Interviewer: The target is an HTH tetR-type domain-containing protein: MMDNPSRSERSRKLAIEAAFTIISRDGPGQLTFDAIARESGISKGGLMHQFRTKGNVLKALLEHQTEYFENFYRDSLATIGDTKPEAALLAQIATVRESTTQQHSIALAILAALVEDPELLSTVREGDAKKVKRIKAEAVDPELALLRWSAARGLALTAVFGLCPFSDKERGRLFDRLLDEDQWPSSPDVKVKKPRSARSSRSASHSDQSA

The starting minibinder, 74 residues long, is: SSEKFKKLSSSEKALLIWASKVAIQNANDVLDQLDRDDDDGGGGEDAEKRRKERSFYEDARSLARQLLAFTLAA

Computed backbone of the complex, before any changes:
């Protein structure tokens, strides 16, 4: 039971930050109410009253991370502007890229939470379905937009779980290309007609991708 | 005990079994490589990075083994 909403919210945030620190520093097996109390300064009784179980702490941690990425997405969308075609896709690719800057700690938290409650799989699937629905509704070429989103999602998911075979630098270049509007056709059914003119002369090549 | 795992559909169980086995195998492969790198020497920052990476894969493997066990038991 919360005594004061503002005080309870601060205590909740401190507990979540402590949990994240313990997982990152000591591993998920060290996540106990005693350890959270020591790290956060919140009494063990208060923690047990607020969360009741380790699983609920992990769920709260993941909800907090979800809020962070939702805010990042919203800020990205605001910077891109509503009038830009495929704004939702671009904002989601940027948000997915941001998730790769998290330490492996979020992967461990997800795994630990799944051990406590596999219903998390359905929650993640439903969340992704909502993102996909919005991307499709906005896209000029919905299938291409889904390919781009799927590539970004796969890069990030495998990076977070330590399954990605690409270096950080390679992955960064792949995200740069996924975000580069010039790399992707805007029409779903444009057939490129070969010009009847001679082959292009040797032009200066463009290799000015920024990191 | 694992009541929540009994609610999983057949496709969800198959996914968790497959993903858990993949995570365990990947962790084993990386941990074997880290052991070989330690035998080749190198201290300081490289040794510390290998130690952190080892800790991550050991923890991920332990959790994936638990997921596999609970899913198979359901």
């Amino acid at each position: 039971m919360m005594d004061n909403p503002s005080r309870s919210e601060r205590s909740r945030k401190l507990a979540i930050e402590a949990a994240f620190t313990i997982i990152s520093r000591d591993g998920p097996g060290q996540l106990t109410f005693d350890a959270i109390a020591r790290e956060s300064g919140i009494s063990k009784g208060g923690l047990m009253h607020q969360f009741r179980t380790k699983g609920n702490v992990l769920k709260a941690l993941l909800e907090h991370q979800t809020e962070y990425f939702e805010n990042f997405y919203r800020d990205s969308l605001a910077t891109i502007g509503d009038t830009k075609p495929e704004a939702a896709l671009l904002a989601q690719i940027a948000t997915v890229r941001e998730s790769t800057t998290q330490q492996h700690s979020i992967a461990l938290a997800i795994l630990a939470a799944l051990v406590e409650d596999p219903e998390l799989l359905s929650t993640v699937r439903e969340g992704d379905a909502k993102k996909v629905k919005r991307i499709k509704a906005e896209a000029v070429d919905p299938e291409l937009a889904l390919l781009r989103w799927s590539a970004a999602r796969g890069l990030a998911l495998t990076a977070v779980f330590g399954l990605c075979p690409f270096s950080d630098k390679e992955r960064g270049r792949l995200f740069d290309r996924l975000l580069d509007e010039d790399q992707w056709p805007s029409s779903p059914d444009v057939k490129v007609k070969k010009p009847r003119s001679a082959r292009s002369s040797r032009s200066a090549s463009h290799s000015d991708q920024s990191a | 005990s694992s009541e929540k795992f009994k609610k999983l559909s057949s496709s969800e169980k198959a996914l968790l079994i497959w993903a858990s086995k993949v995570a365990i195998q990947n962790a084993n492969d990386v941990l074997d490589q880290l052991d070989r790198d330690d035998d080749d020497g190198g201290g300081g920052e490289d040794a510390e990075k290998r130690r952190k990476e080892r800790s991550f894969y050991e923890d991920a493997r332990s959790l994936a083994r638990q997921l596999l066990a609970f899913t198979l038991a359901a």

Where do they meet?

Designer: On a largely helical, nonpolar target surface that includes L108, L111, V115, P118, L121 and F161, along with charged D117 and R125. All three binder helices contribute. The structures and binding changes here are computed predictions, unconfirmed by measurement. Each trial alters the parent sequence, meaning the best design so far.

Interviewer: Rate binder change F56→L as positive, negative or null for affinity.

Designer: Negative, most likely, with a large predicted drop. In helix 3, F56 rests against target H104, L108 and F161. With leucine, no reliable bound arrangement emerges, suggesting that a smaller hydrophobic side chain cannot replace the broad ring.

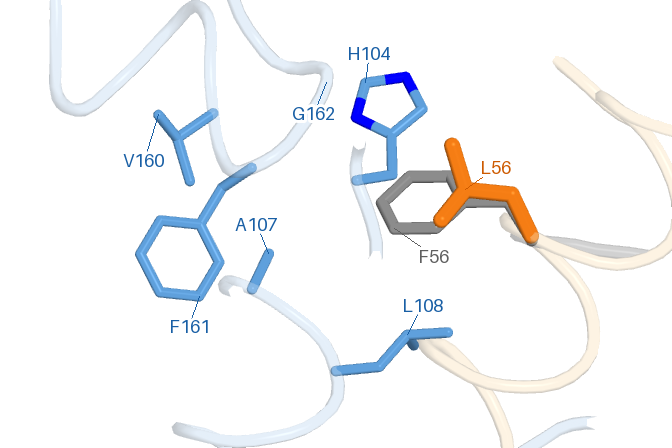
F56→L on the parent's pose near target H104, L108 and F161, with the old side chain gray, the new orange and target residues blue. Each close-up shows one of several predicted models, with close polar atoms joined by dashes; the text counts only contacts that most of the models share.

Interviewer: Does L16→K leave binding better or worse than the parent sequence?

Designer: Far worse, by prediction. L16, in helix 2, contacts target L121, and the lysine variant has no convincing placement. A charge at this leucine pairing probably loses water without gaining a partner.

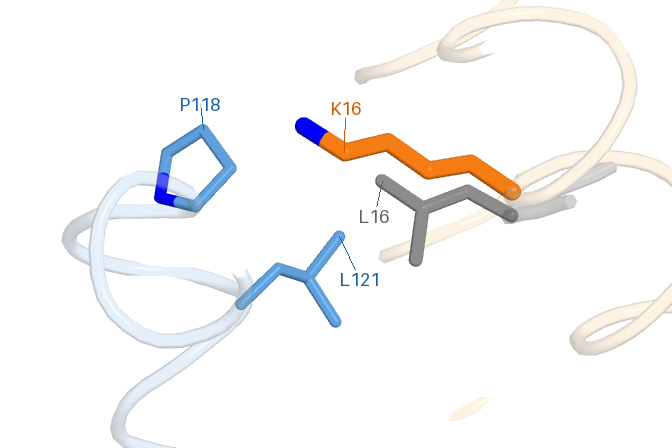
L16→K on the parent's pose, with target P118 and L121.

Interviewer: Gain, loss or no change from F56→N?

Designer: A large predicted loss. Small, polar asparagine is a poor match for target L108 and F161, and the complex again becomes uncertain. Together with leucine, it suggests that the ring's size and shape matter.

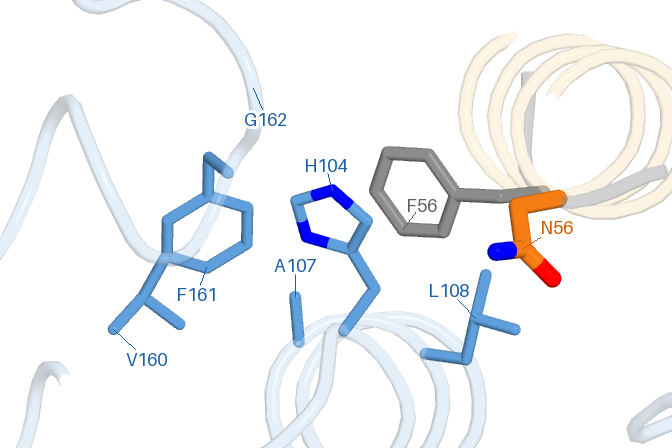
F56→N on the parent's pose, with target H104, L108 and F161.

Interviewer: What is the expected effect of L8→R on binding?

Designer: It is expected to diminish binding sharply. L8 sits in a binder loop against target P118. Arginine leaves the docking unresolved, perhaps because its charged tip suits proline's nonpolar ring poorly.

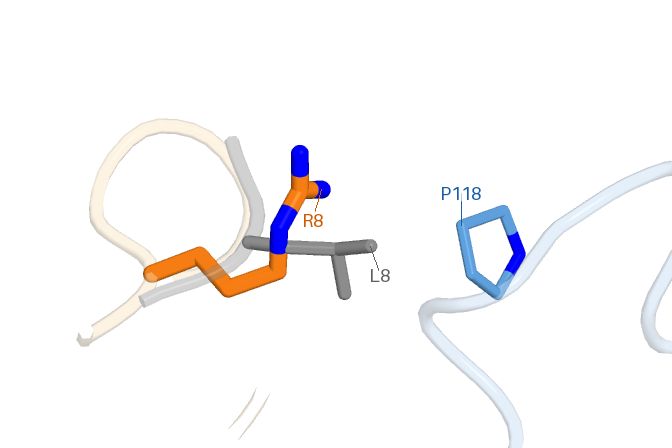
L8→R on the parent's pose, beside target P118.

Interviewer: What's the binding outcome of K4→Y?

Designer: A steep predicted reduction. K4, in helix 1, touches target D117 and P118 and forms a salt bridge with that aspartate. The tyrosine variant finds no dependable fit, plausibly because a neutral ring cannot preserve the charge pair.

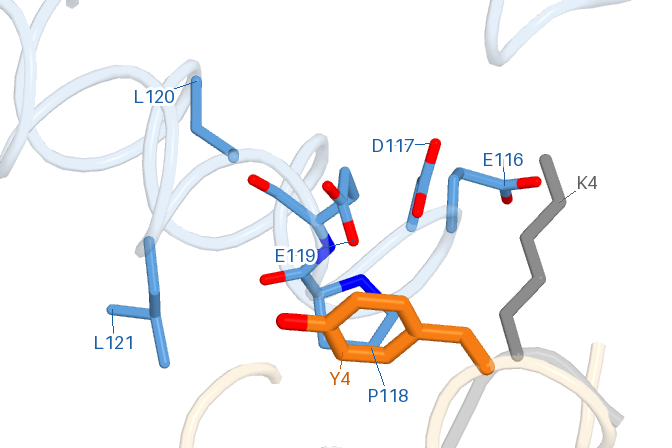
K4→Y on the parent's pose, near target E116, D117 and P118.

Interviewer: Is Q66→W positive, negative or null for affinity?

Designer: Strongly negative, the prediction says. Q66, in helix 3, lies against target V115. With tryptophan the binder cannot be placed with confidence. Valine generally welcomes nonpolar neighbours, so the trouble may be bulk.

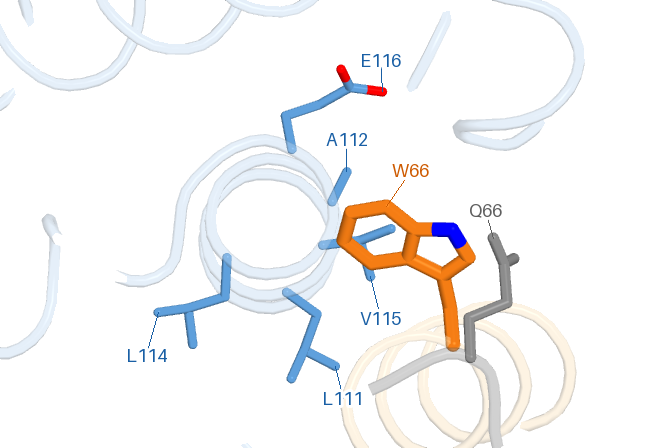
Q66→W on the parent's pose, near target A112, V115 and E116.

Interviewer: Tell me whether L8→K leaves binding better or worse.

Designer: Much worse, as modelled. Leucine's contact with target P118 gives way to an uncertain complex. Lysine and arginine fare alike, so this loop position seems to need nonpolar packing.

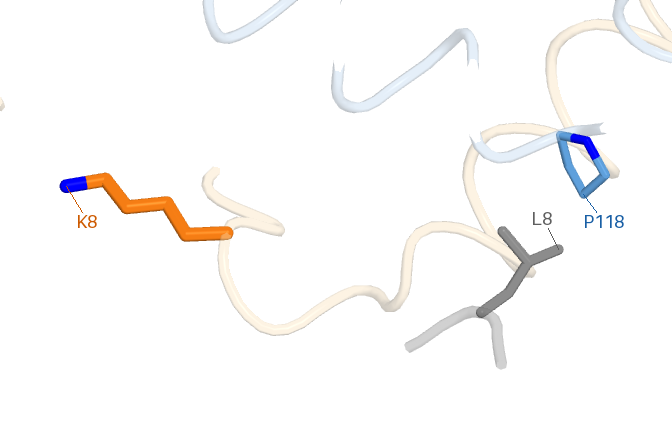
L8→K on the parent's pose, beside target P118.

Interviewer: Gain, loss or no change from L15→F?

Designer: A predicted gain. L15, in helix 2, has no consistent target contact, whereas phenylalanine reaches target L121. The larger ring probably extends the hydrophobic patch that binder L16 already covers. F15 joins the parent sequence.

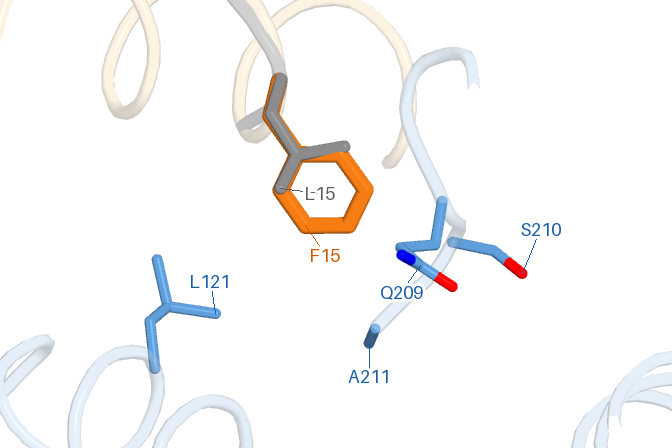
L15→F, with target L121, Q209, S210 and A211.

Interviewer: What effect do you expect from A19→F?

Designer: It is expected to enhance binding. A19, one turn along helix 2, makes no lasting contact, while phenylalanine meets target L111 and F161. It likely fills nonpolar space that a methyl group leaves open. F19 is carried forward.

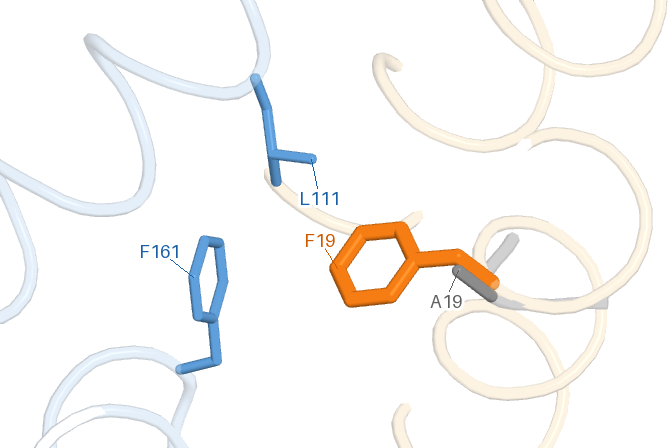
A19→F, with target L111 and F161.

Interviewer: What's the binding outcome of F5→S?

Designer: A large computed reduction. F5, in helix 1, covers target V115 and P118, and the serine variant has no trustworthy binding position. A short hydroxyl side chain presumably cannot cover those nonpolar surfaces.

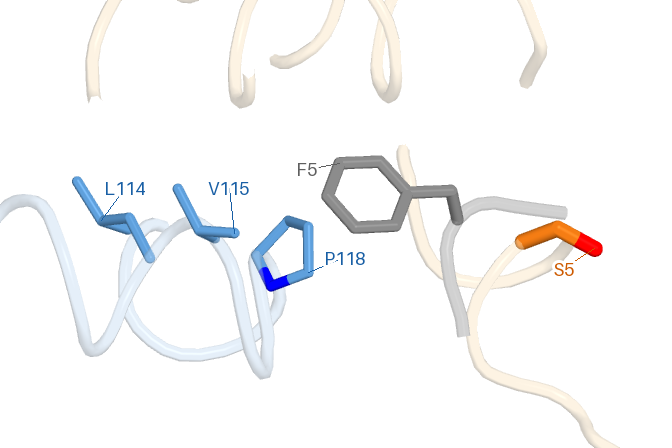
F5→S, with target L114, V115 and P118.

Interviewer: Rate S20→N as positive, negative or null.

Designer: Negative, by a wide predicted margin. S20, in helix 2, has no regular target partner, and asparagine only grazes target L111. Binder K4 picks up target P118, but binder E12 loses a hydrogen bond to target S122, and binder F19 loses target L111. A larger polar group may be awkward beside that leucine, though the contacts don't clearly explain so large a drop.

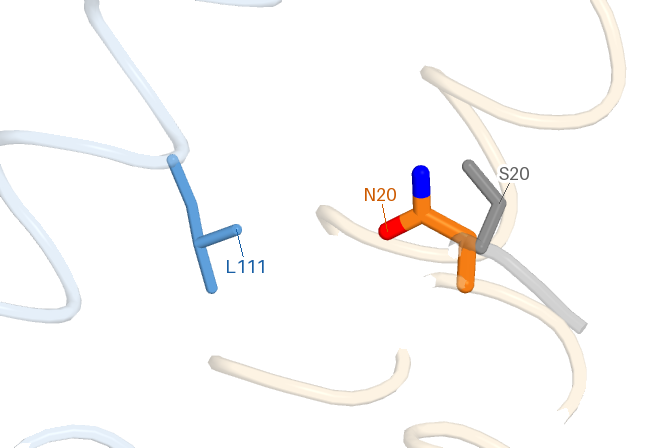
S20→N, beside target L111.

Interviewer: Is A23→I better or worse than the parent sequence?

Designer: Better, by prediction. A23, also in helix 2, has no stable contact, while isoleucine settles against target L111. Binder E12 gains contact with target L121 but loses its hydrogen bond to target S122, and binder F19 gives up target L111. The new hydrophobic packing seems to outweigh both losses, so they alone are unlikely to explain S20→N. I23 enters the parent sequence.

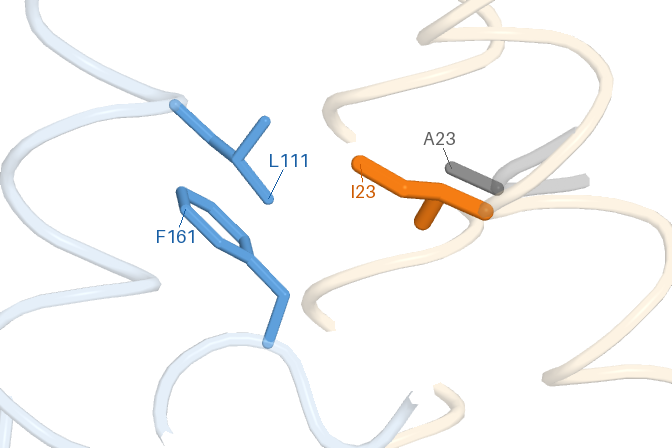
A23→I, with target L111 and F161.

Interviewer: Gain, loss or no change from K4→R?

Designer: No real change is predicted. In the current parent sequence, K4 touches target D117 and forms the salt bridge. Arginine keeps both and adds target P118. Set beside tyrosine, this suggests that the positive charge is what counts. K4 stays.

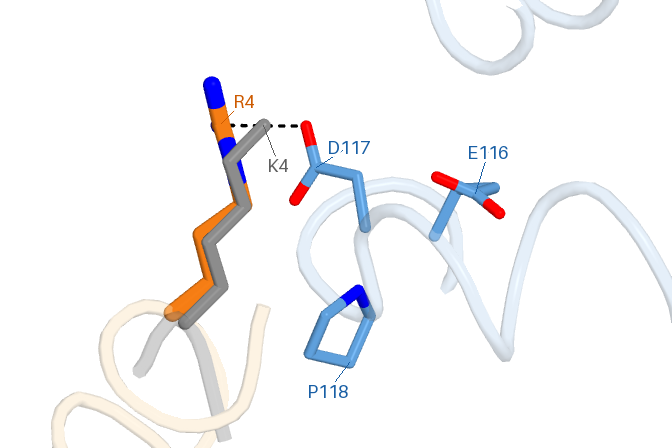
K4→R, with target E116, D117 and P118.

Interviewer: What is the expected effect of F5→D?

Designer: It is expected to weaken binding greatly. Aspartate keeps neither of the ring's contacts with target V115 and P118. Binder K4 also loses its packing and salt bridge with target D117, and binder S1 its backbone hydrogen bond with target E116, although binder F70 gains target P118. As with serine, removing the ring probably loosens helix 1, and the acidic target residues nearby may add repulsion.

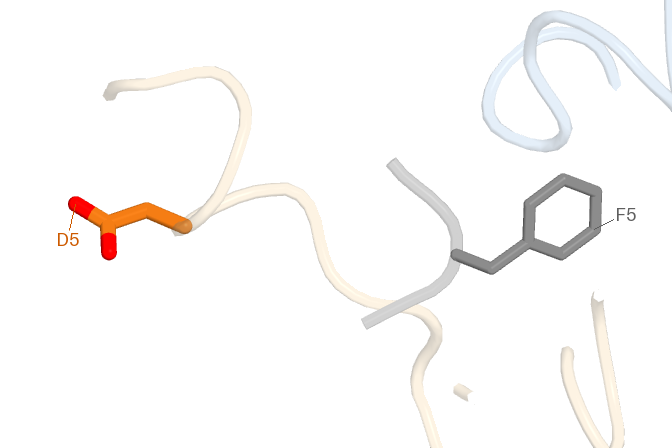
F5→D, with the old binder laid onto the new pose and no target residue close enough to draw.

Interviewer: What's the binding outcome of I23→L?

Designer: No meaningful shift in predicted binding. Leucine keeps isoleucine's contact with target L111 and also reaches target F161 and L163, without evident benefit. Either medium-sized hydrophobic residue appears sufficient, and I23 stays.

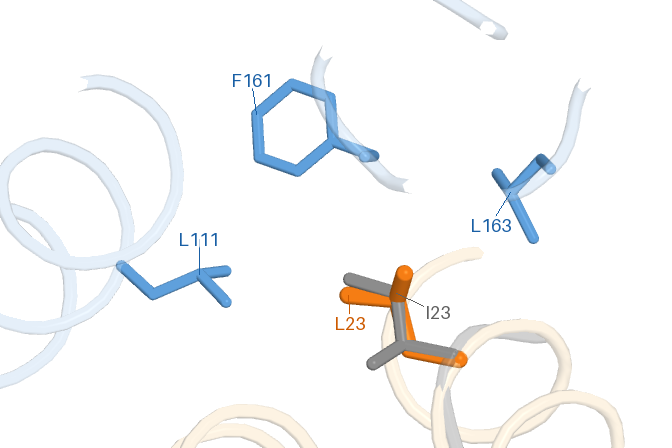
I23→L, with target L111, F161 and L163.

Interviewer: Rate D59→Q as positive, negative or null for affinity.

Designer: Null, most likely, going by the prediction. D59, in helix 3, touches target P28 and L108. Glutamine retains only L108, and binder S1 loses its backbone hydrogen bond with target E116. Neither that bond nor the negative charge seems essential. The parent sequence keeps D59.

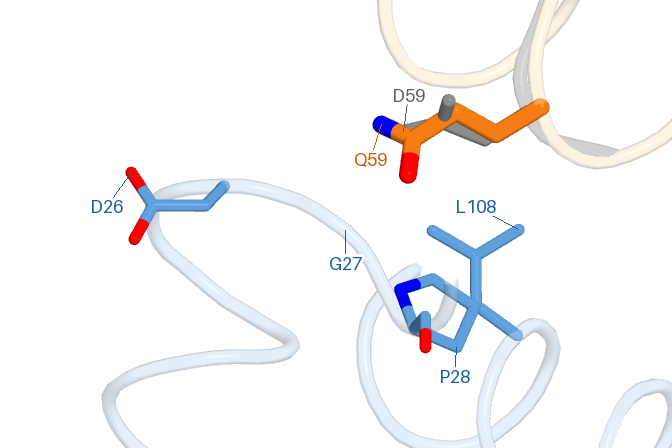
D59→Q, with target D26, G27, P28 and L108.

Interviewer: Which design ranks best overall?

Designer: The one carrying L15→F + A19→F + A23→I. It is predicted to bind far better than the start, with a confidently modelled interface. Its sequence is: SSEKFKKLSSSEKAFLIWFSKVIIQNANDVLDQLDRDDDDGGGGEDAEKRRKERSFYEDARSLARQLLAFTLAA

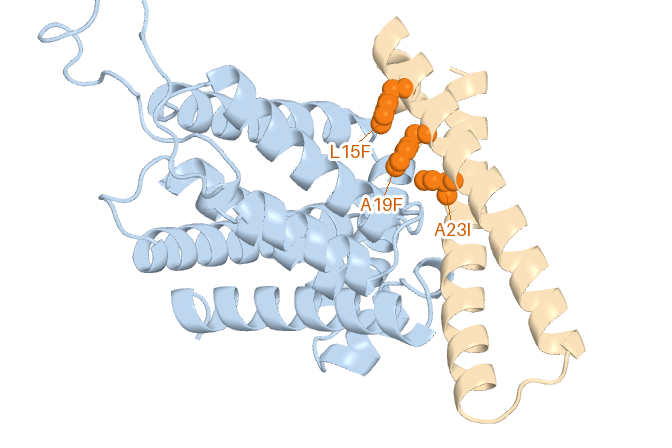
The whole final complex, with the target pale blue, the binder pale orange and the side chains of L15→F + A19→F + A23→I as orange spheres.

Interviewer: What does this target want from a binder?

Designer: The predictions favor hydrophobic side chains on helix 2 that are large enough to reach it: F15 and L16 against target L121, F19 against target F161, and isoleucine or leucine at 23 against target L111. They also favor keeping aromatic F5 over target V115 and P118, nonpolar L8 on that same proline, and aromatic F56 among target H104, L108 and F161. Binder position 4 does best with a positive charge for target D117, while 59 accepts aspartate or glutamine.

Other modelled contacts go untested here. Binder L63, L67 and F70 extend the nonpolar face, binder E12 pairs with target R125, and binder N26 and Y57 hydrogen-bond to the backbone of target G162.

The predictions argue against shrinking the binder's rings at 5 and 56, putting positive charge at 8 or 16, and placing tyrosine at 4, asparagine at 20 or tryptophan at 66. They favor added bulk where it brings a side chain into contact with nonpolar target surface it previously missed.